Side-chain replacements in a nanobody against a response regulator

The target is a two-component system response regulator from unclassified Deltaproteobacteria, possibly a single domain of it. The binder is a nanobody (VHH). All structures here are computed, and every statement about binding rests on a prediction for the interface, with nothing measured.

Target sequence: MSKIIIYDADRIIRMLYEMELSELGYDVICSEDVSRCLEMITEAEPDVVVIDRKIGTIDGIDWFSIIRKHFPSLPLILAAAYHLDGSNRQEEIVDFYASKTADLADLKAKISEALNLRR

Starting design: QVQLVESGGGLVQPGGSLRLSCVDSRSILSLYLTNWYRQAPGKERELVAALSRTGRTYYADSVKGRFTISRDNAKNTVYLQMRDLKPEDTAVYYCNLYDVEFREPGPWGQGTQVTVSS

Co-folded model of the target and the binder:
């Protein structure tokens, strides 16, 4: 069972992620606290990490870079409403960008692609 | 503007059943994450059930196994079927549409009162 950690500050969005992704057979862990991500990732050993752009850069800290440094092979997905054209550092660090849609179609596709990277 | 009308509440004895309805006059229920909340006197409003655009559901632990959320797109209605009602289920029940893209709830309706007493 593939394990996914998702960081997002919105409680209803975390609930939606759990609803939609667990039905696909994923083991989903959602959290609003990205500051503990290194401990959480080490303990859970997820196959994919998804990070909302706002929480991933909270308080001026680039958590995408921190995670990439400590877990170089771990697939990372940046979730946001919009691309920030191709010179954005966080979009360059991650393996995939996922747009936010109500049915989560793009996120689901990018998770499937990220899991294929683990092969 | 979206205007949701909750109905189906009433007085029921413990162990009874009720079906709440949430009707959206603008026919956009299927585009949103639809949530049922309840608020008992002196308590905060709490989420009890949710239905996603793709038909996935959530239930609070206090109602799991007793409540069922569903949608009838032809009638533009979301239902909350409540079974095995208990006095602690007494509350005003509200439905609300959540905009996933903009991360905000829609306007609140007046709600429908559910009272469970012998």
């Amino acid at each position: 069972m593939s394990k996914i950690i998702i960081y997002d500050a919105d409680r209803i969005i975390r609930m939606l992620y759990e609803m939609e992704l667990s039905e696909l057979g994923y083991d989903v862990i959602c959290s609003e606290d990205v500051s503990r991500c290194l401990e959480m990732i080490t303990e859970a050993e997820p196959d994919v990490v998804v990070i909302d752009r706002k929480i991933g850069t909270i308080d001026g800290i680039d958590w995408f870079s921190i995670i990439r440094k400590h877990f170089p092979s771990l697939p990372l997905i940046l979730a946001a409403a919009y691309h920030l054209d191709g010179s954005n550092r966080q979009e360059e660090i991650v393996d995939f960008y996922a747009s936010k849609t109500a049915d989560l179609a793009d996120l689901k596709a990018k998770i499937s692609e990220a899991l294929n990277l683990r092969r | 503007q979206v205007q949701l009308v909750e109905s189906g509440g009433g007085l029921v004895q413990p162990g009874g059943s009720l079906r709440l309805s949430c009707v959206d006059s603008r026919s956009i229920l299927s585009l949103y994450l639809t949530n049922w909340y309840r608020q008992a006197p002196g308590k905060e409003r709490e989420l009890v059930a949710a239905l996603s655009r793709t038909g996935r559901t959530y239930y609070a632990d206090s109602v799991k196994g007793r409540f069922t959320i569903s949608r009838d797109n032809a009638k533009n209605t979301v239902y909350l079927q409540m079974r095995d009602l208990k006095p602690e289920d007494t509350a005003v029940y509200y439905c609300n549409l959540y905009d996933v893209e903009f991360r905000e709830p829609g306007p609140w309706g007046q709600g429908t009162q559910v009272t469970v007493s012998s």

Residues are numbered sequentially along each chain, without an antibody numbering scheme. The starting design sits against a helical stretch of the target that displays hydrophobic I12, I13, M15, L16 and M19. The binder's L33, in CDR1, rests on target L16, while framework L47 and CDR2 residues A50 and Y58 cover the methionines. Also in CDR2, S52 and T54 hydrogen-bond to target E20. CDR3 reaches the neighbouring loops, where Y98 hydrogen-bonds to target D10 and R103 forms salt bridges with target D8 and D52.

Trial 1. The replacement L33I, in CDR1, ranks far worse than the starting design. Leucine lies against target L16, whereas the isoleucine variant has no reliable pose. The two side chains are equal in size, so the likely difficulty is shape: isoleucine branches closer to the backbone.

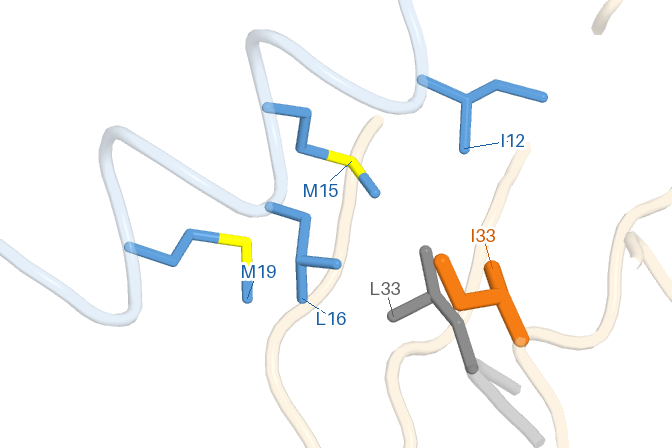
L33I beside target I12, M15, L16 and M19, with the old side chain in gray, the new one in orange and target residues in blue. The close-ups each come from a single predicted structure, whose polar contacts are dashed; only those that persist from model to model count as bonds in the text.

Trial 2. With R53Q, in CDR2, the nanobody is predicted to bind more tightly. Arginine only grazes target A102 and D103. Glutamine settles against A102 and hydrogen-bonds to its backbone, although binder T54 loses contact with target D103. The shorter, neutral amide seems better placed to engage this loop, and R53Q is carried forward.

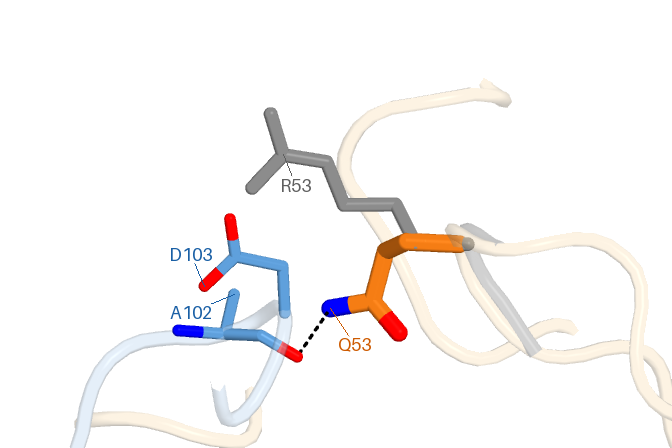
R53Q beside target A102 and D103.

Trial 3. V100P, in CDR3, scores below the best design so far. Proline keeps valine's contacts with target L16 and A102, but binder L33 comes away from target M15 and L16. Proline restricts the backbone, which may shift how the neighbouring loop meets the helix. Valine stays.

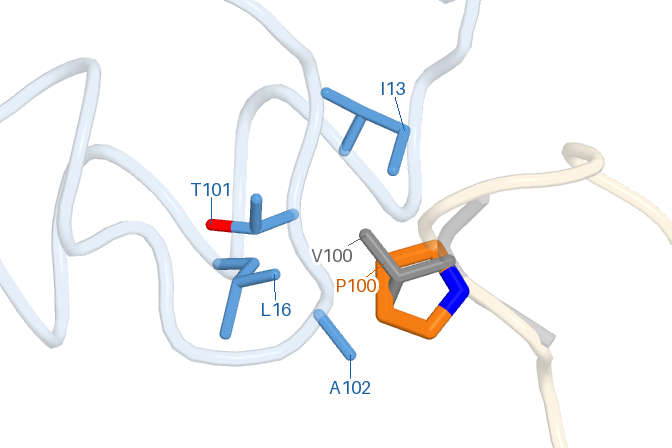
V100P among target I13, L16, T101 and A102.

Trial 4. Y98K, in CDR3, sends computed binding sharply down. Tyrosine hydrogen-bonds to target D10 while leaning on I12 and I13; with lysine, the binder cannot be placed with confidence. A positive charge could complement D10, but a flexible chain is probably a poor substitute for a broad ring over two isoleucines.

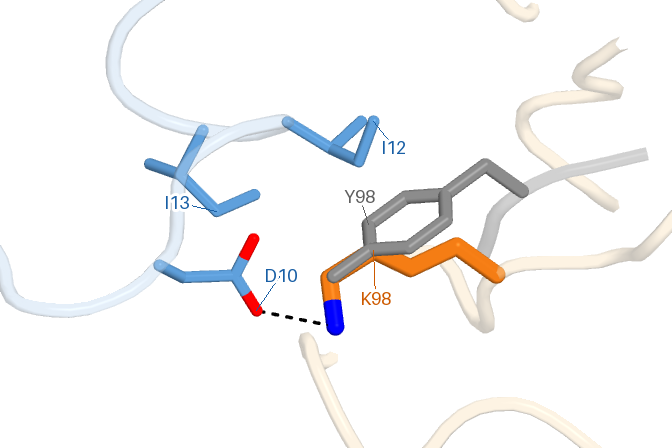
Y98K with target D10, I12 and I13.

Trial 5. Together, R56S in CDR2 and R103G in CDR3 leave the ranking about the same. Serine keeps contact with target M19 and hydrogen-bonds to E20 and E23, where arginine had rested. Glycine gives up the salt bridges to target D8 and D52, but also removes a positive charge near target K100. Binder Q53 meanwhile moves its hydrogen bond from the backbone of target A102 to that of D103. Gains and losses may cancel, and neither replacement is kept.

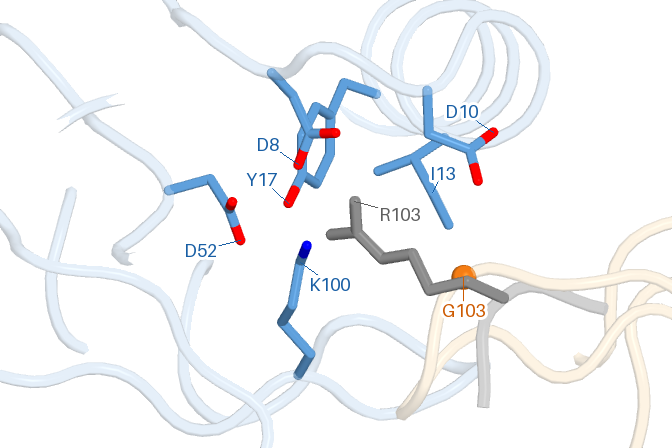
R103G with target D8, D10, I13, Y17, D52 and K100.

Trial 6. When Y58R in CDR2 is combined with F102R in CDR3, the modelled interface improves. R58 preserves tyrosine's contacts with target M15 and M19 and adds a salt bridge to E18, since arginine offers both a hydrocarbon stem and a charged tip. Binder A50 gains contact with target M19, while binder L33 loses target M15. Binder position 102 has no steady contact before or after. This points toward R58, but the trial cannot separate the two replacements. Both are carried forward.

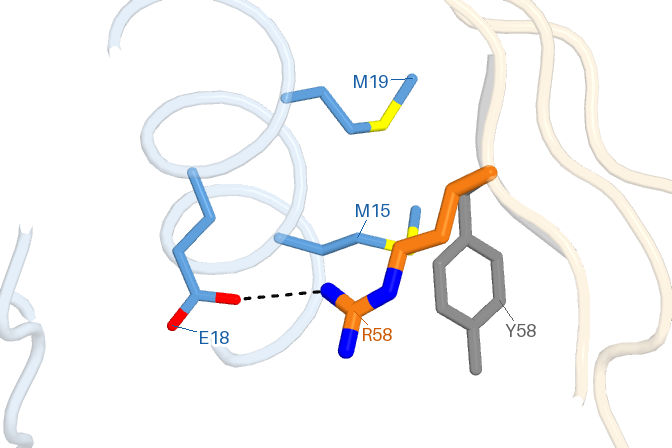
Y58R beside target M15, E18 and M19.

Trial 7. R58T in CDR2, paired with Y98P in CDR3, scores far below the best design so far, and no dependable pose emerges. Threonine cannot reproduce the salt bridge to target E18, and proline lacks the hydroxyl and aromatic ring that suit target D10, I12 and I13. Either loss could be responsible.

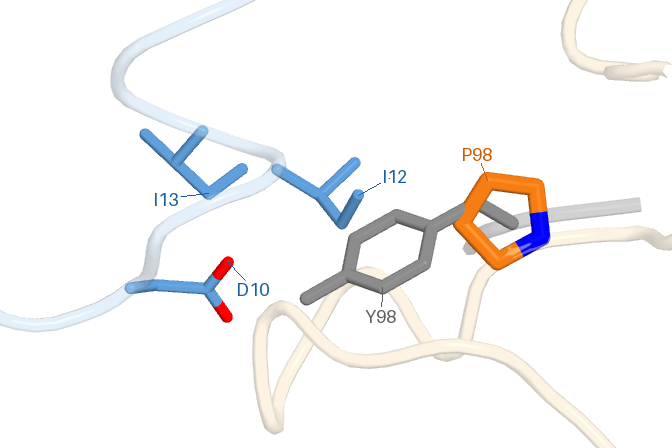
Y98P, laid onto the earlier design's pose, with target D10, I12 and I13.

Trial 8. A variant with T54R in CDR2 and R103Y in CDR3 is predicted to bind far more weakly. Beforehand, T54 hydrogen-bonds to target E20 and R103 pairs with target D8 and D52; afterwards, the placement is too uncertain to read contacts. A long arginine or a rigid ring might crowd its site, but their effects are not separated here.

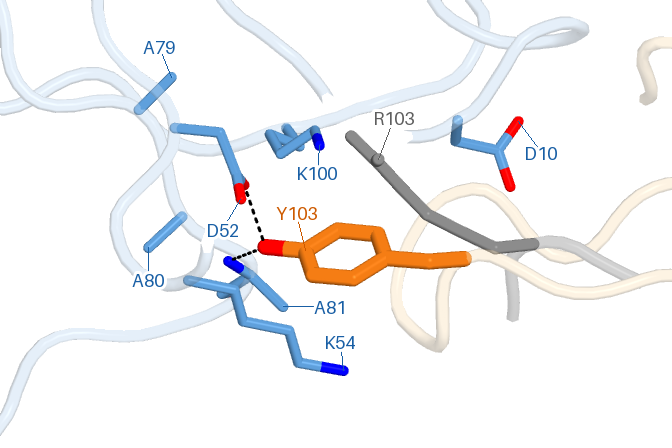
R103Y with target D10, D52, K54, A79, A80, A81 and K100.

Trial 9. With T57M in CDR2 and Y98L in CDR3, the modelled interface deteriorates greatly, leaving no trustworthy pose. T57 only brushes target M19, whereas Y98 engages target D10, I12 and I13. Leucine is hydrophobic but its side chain cannot hydrogen-bond, making it the likelier cause, though the methionine may contribute.

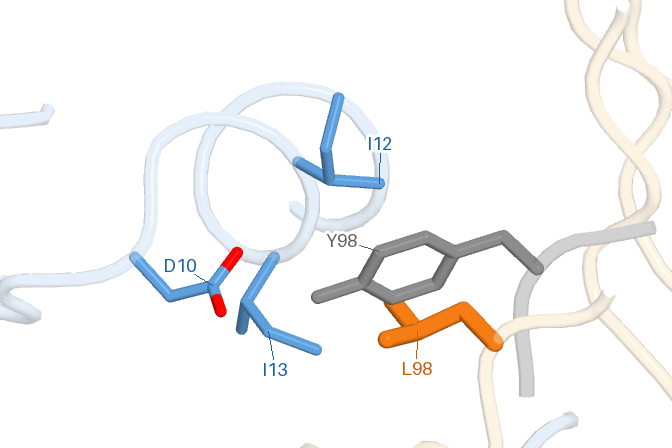
Y98L beside target D10, I12 and I13.

Trial 10. R56P, in CDR2, scores about level with the best design so far. Proline touches target M19, E20 and E23 as arginine does. Binder S52 gains packing against target E20, and binder T54 adds a backbone hydrogen bond to it. A positive charge appears dispensable here, but the replacement is not adopted.

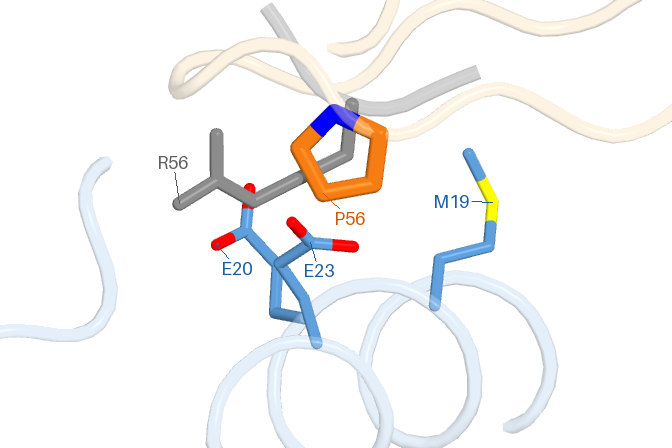
R56P beside target M19, E20 and E23.

Trial 11. After R103S, in CDR3, computed binding goes up. Arginine forms salt bridges with target D8 and D52, but sits close to the likewise positive target K100. Serine hydrogen-bonds to that lysine and lies against target D10. Binder L47, Y98 and V100 gain contacts with target I12, D10 and K100 respectively, while binder A50 and E101 lose theirs with target M19 and T101. A small polar residue plausibly relieves repulsion and lets CDR3 settle, outweighing the lost salt bridges. R103S is carried forward.

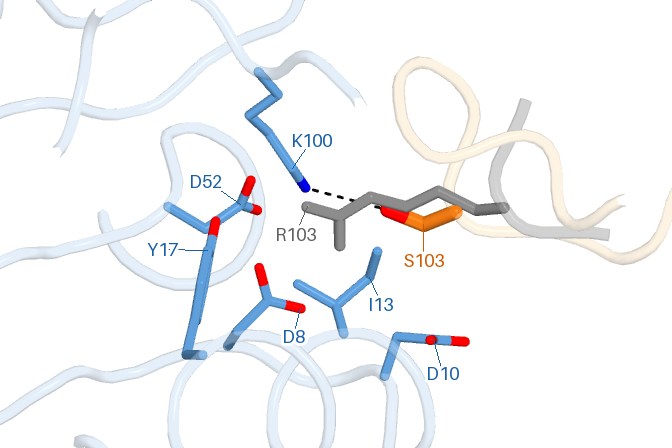
R103S with target D8, D10, I13, Y17, D52 and K100.

Trial 12. L31I in CDR1 together with Y98K in CDR3 ranks worse. Either residue at binder position 31 merely skims target A102. In this setting K98 does find a pose, forming a salt bridge with target D10 and touching I12 and I13. However, binder L47, V100 and S103 lose their packing against target I12, K100 and D10 respectively. Read alongside trial 4, this suggests that a charge pair cannot replace tyrosine's shape, although L31I is not tested alone.

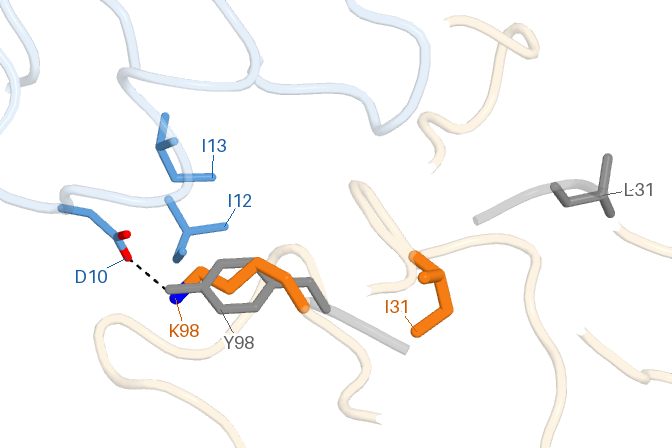
Y98K and L31I, with target D10, I12 and I13.

Trial 13. Computed binding is essentially unchanged by R56Y, in CDR2. Tyrosine covers target M19, E20 and E23, but lacks the salt bridge to E23 that arginine makes in the best design so far. As with proline, covering this patch seems sufficient. Arginine stays.

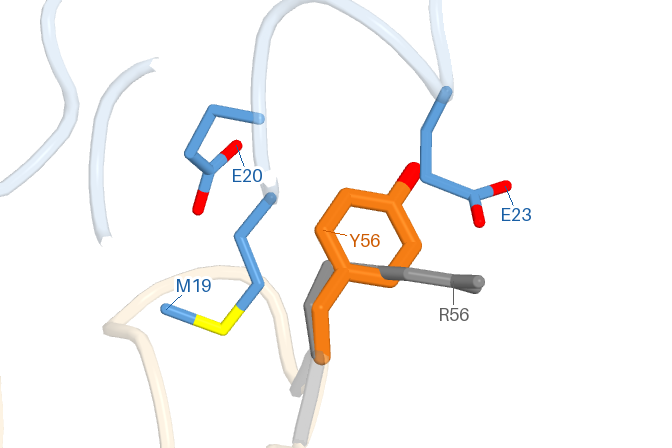
R56Y beside target M19, E20 and E23.

Trial 14. The CDR1 replacement L33K ranks far worse. Leucine rests on target L16, and the lysine variant yields no convincing pose. Placing a charge against this hydrophobic surface probably costs lysine its surrounding water without offering a partner in return.

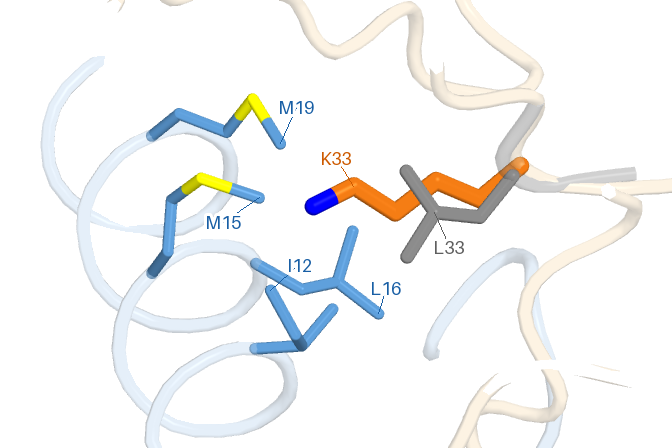
L33K, laid onto the earlier design's pose, with target I12, M15, L16 and M19.

Trial 15. With S52Y, in CDR2, the nanobody is predicted to bind much more weakly. Serine hydrogen-bonds to target E20, while the tyrosine variant cannot be positioned reliably. Tyrosine also has a hydroxyl, but carries it much farther from the backbone, on a ring that may not fit.

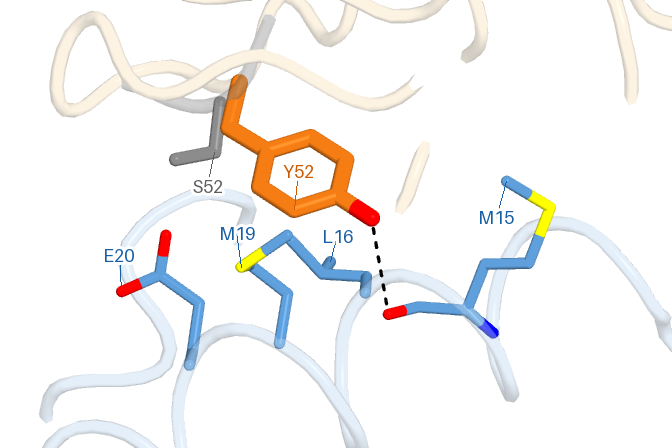
S52Y with target M15, L16, M19 and E20.

Trial 16. S52W, at the same CDR2 position, scores far below the best design so far. The hydroxyl that bonds to target E20 is gone, and the pose is again uncertain. Both aromatic replacements suggest that there is little room between this position and the target helix.

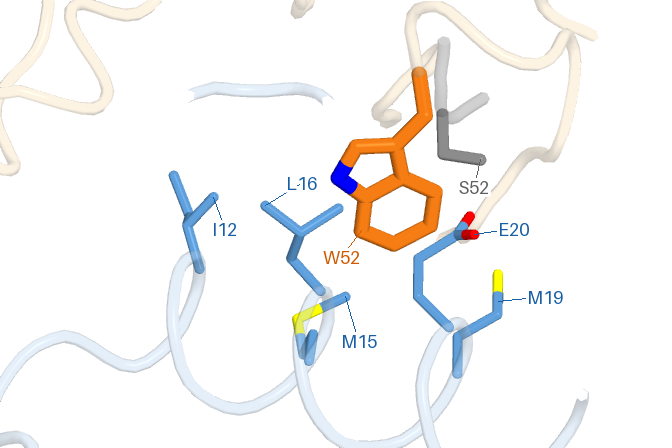
S52W with target I12, M15, L16, M19 and E20.

The best design overall comes from trial 11. It carries R53Q, Y58R, F102R and R103S, ranks far better than the start and has a confidently predicted interface.

Final design: QVQLVESGGGLVQPGGSLRLSCVDSRSILSLYLTNWYRQAPGKERELVAALSQTGRTRYADSVKGRFTISRDNAKNTVYLQMRDLKPEDTAVYYCNLYDVERSEPGPWGQGTQVTVSS

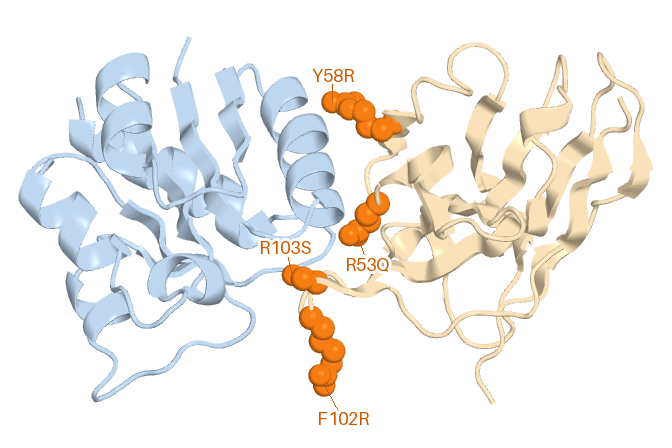
The whole final complex, with the target in pale blue, the binder in pale orange and the side chains that differ from the start as orange spheres.

Against this target, the predictions favor hydrophobic cover for the helix from I12 to M19, supplied by binder L33, L47, A50 and V100, with well-placed hydrogen bonds around it. Binder Y98 does both jobs, covering target I12 and I13 while bonding to D10. Small hydroxyl residues at binder positions 52 and 54 suit target E20, and serine at 103 suits target K100. Glutamine at binder position 53 reaches the backbone of a target loop, at D103 in the final model. Arginine at binder position 58 covers target M15 and M19, though its salt bridge to E18 is absent from that model. Binder position 56 tolerates quite different side chains.

The predictions disfavor isoleucine or lysine at binder position 33, large rings at 52, proline at 100 and the loss of tyrosine at 98. Although the site is rich in acidic residues, they favor a close fit over extra salt bridges, particularly where a positive side chain would approach target K100.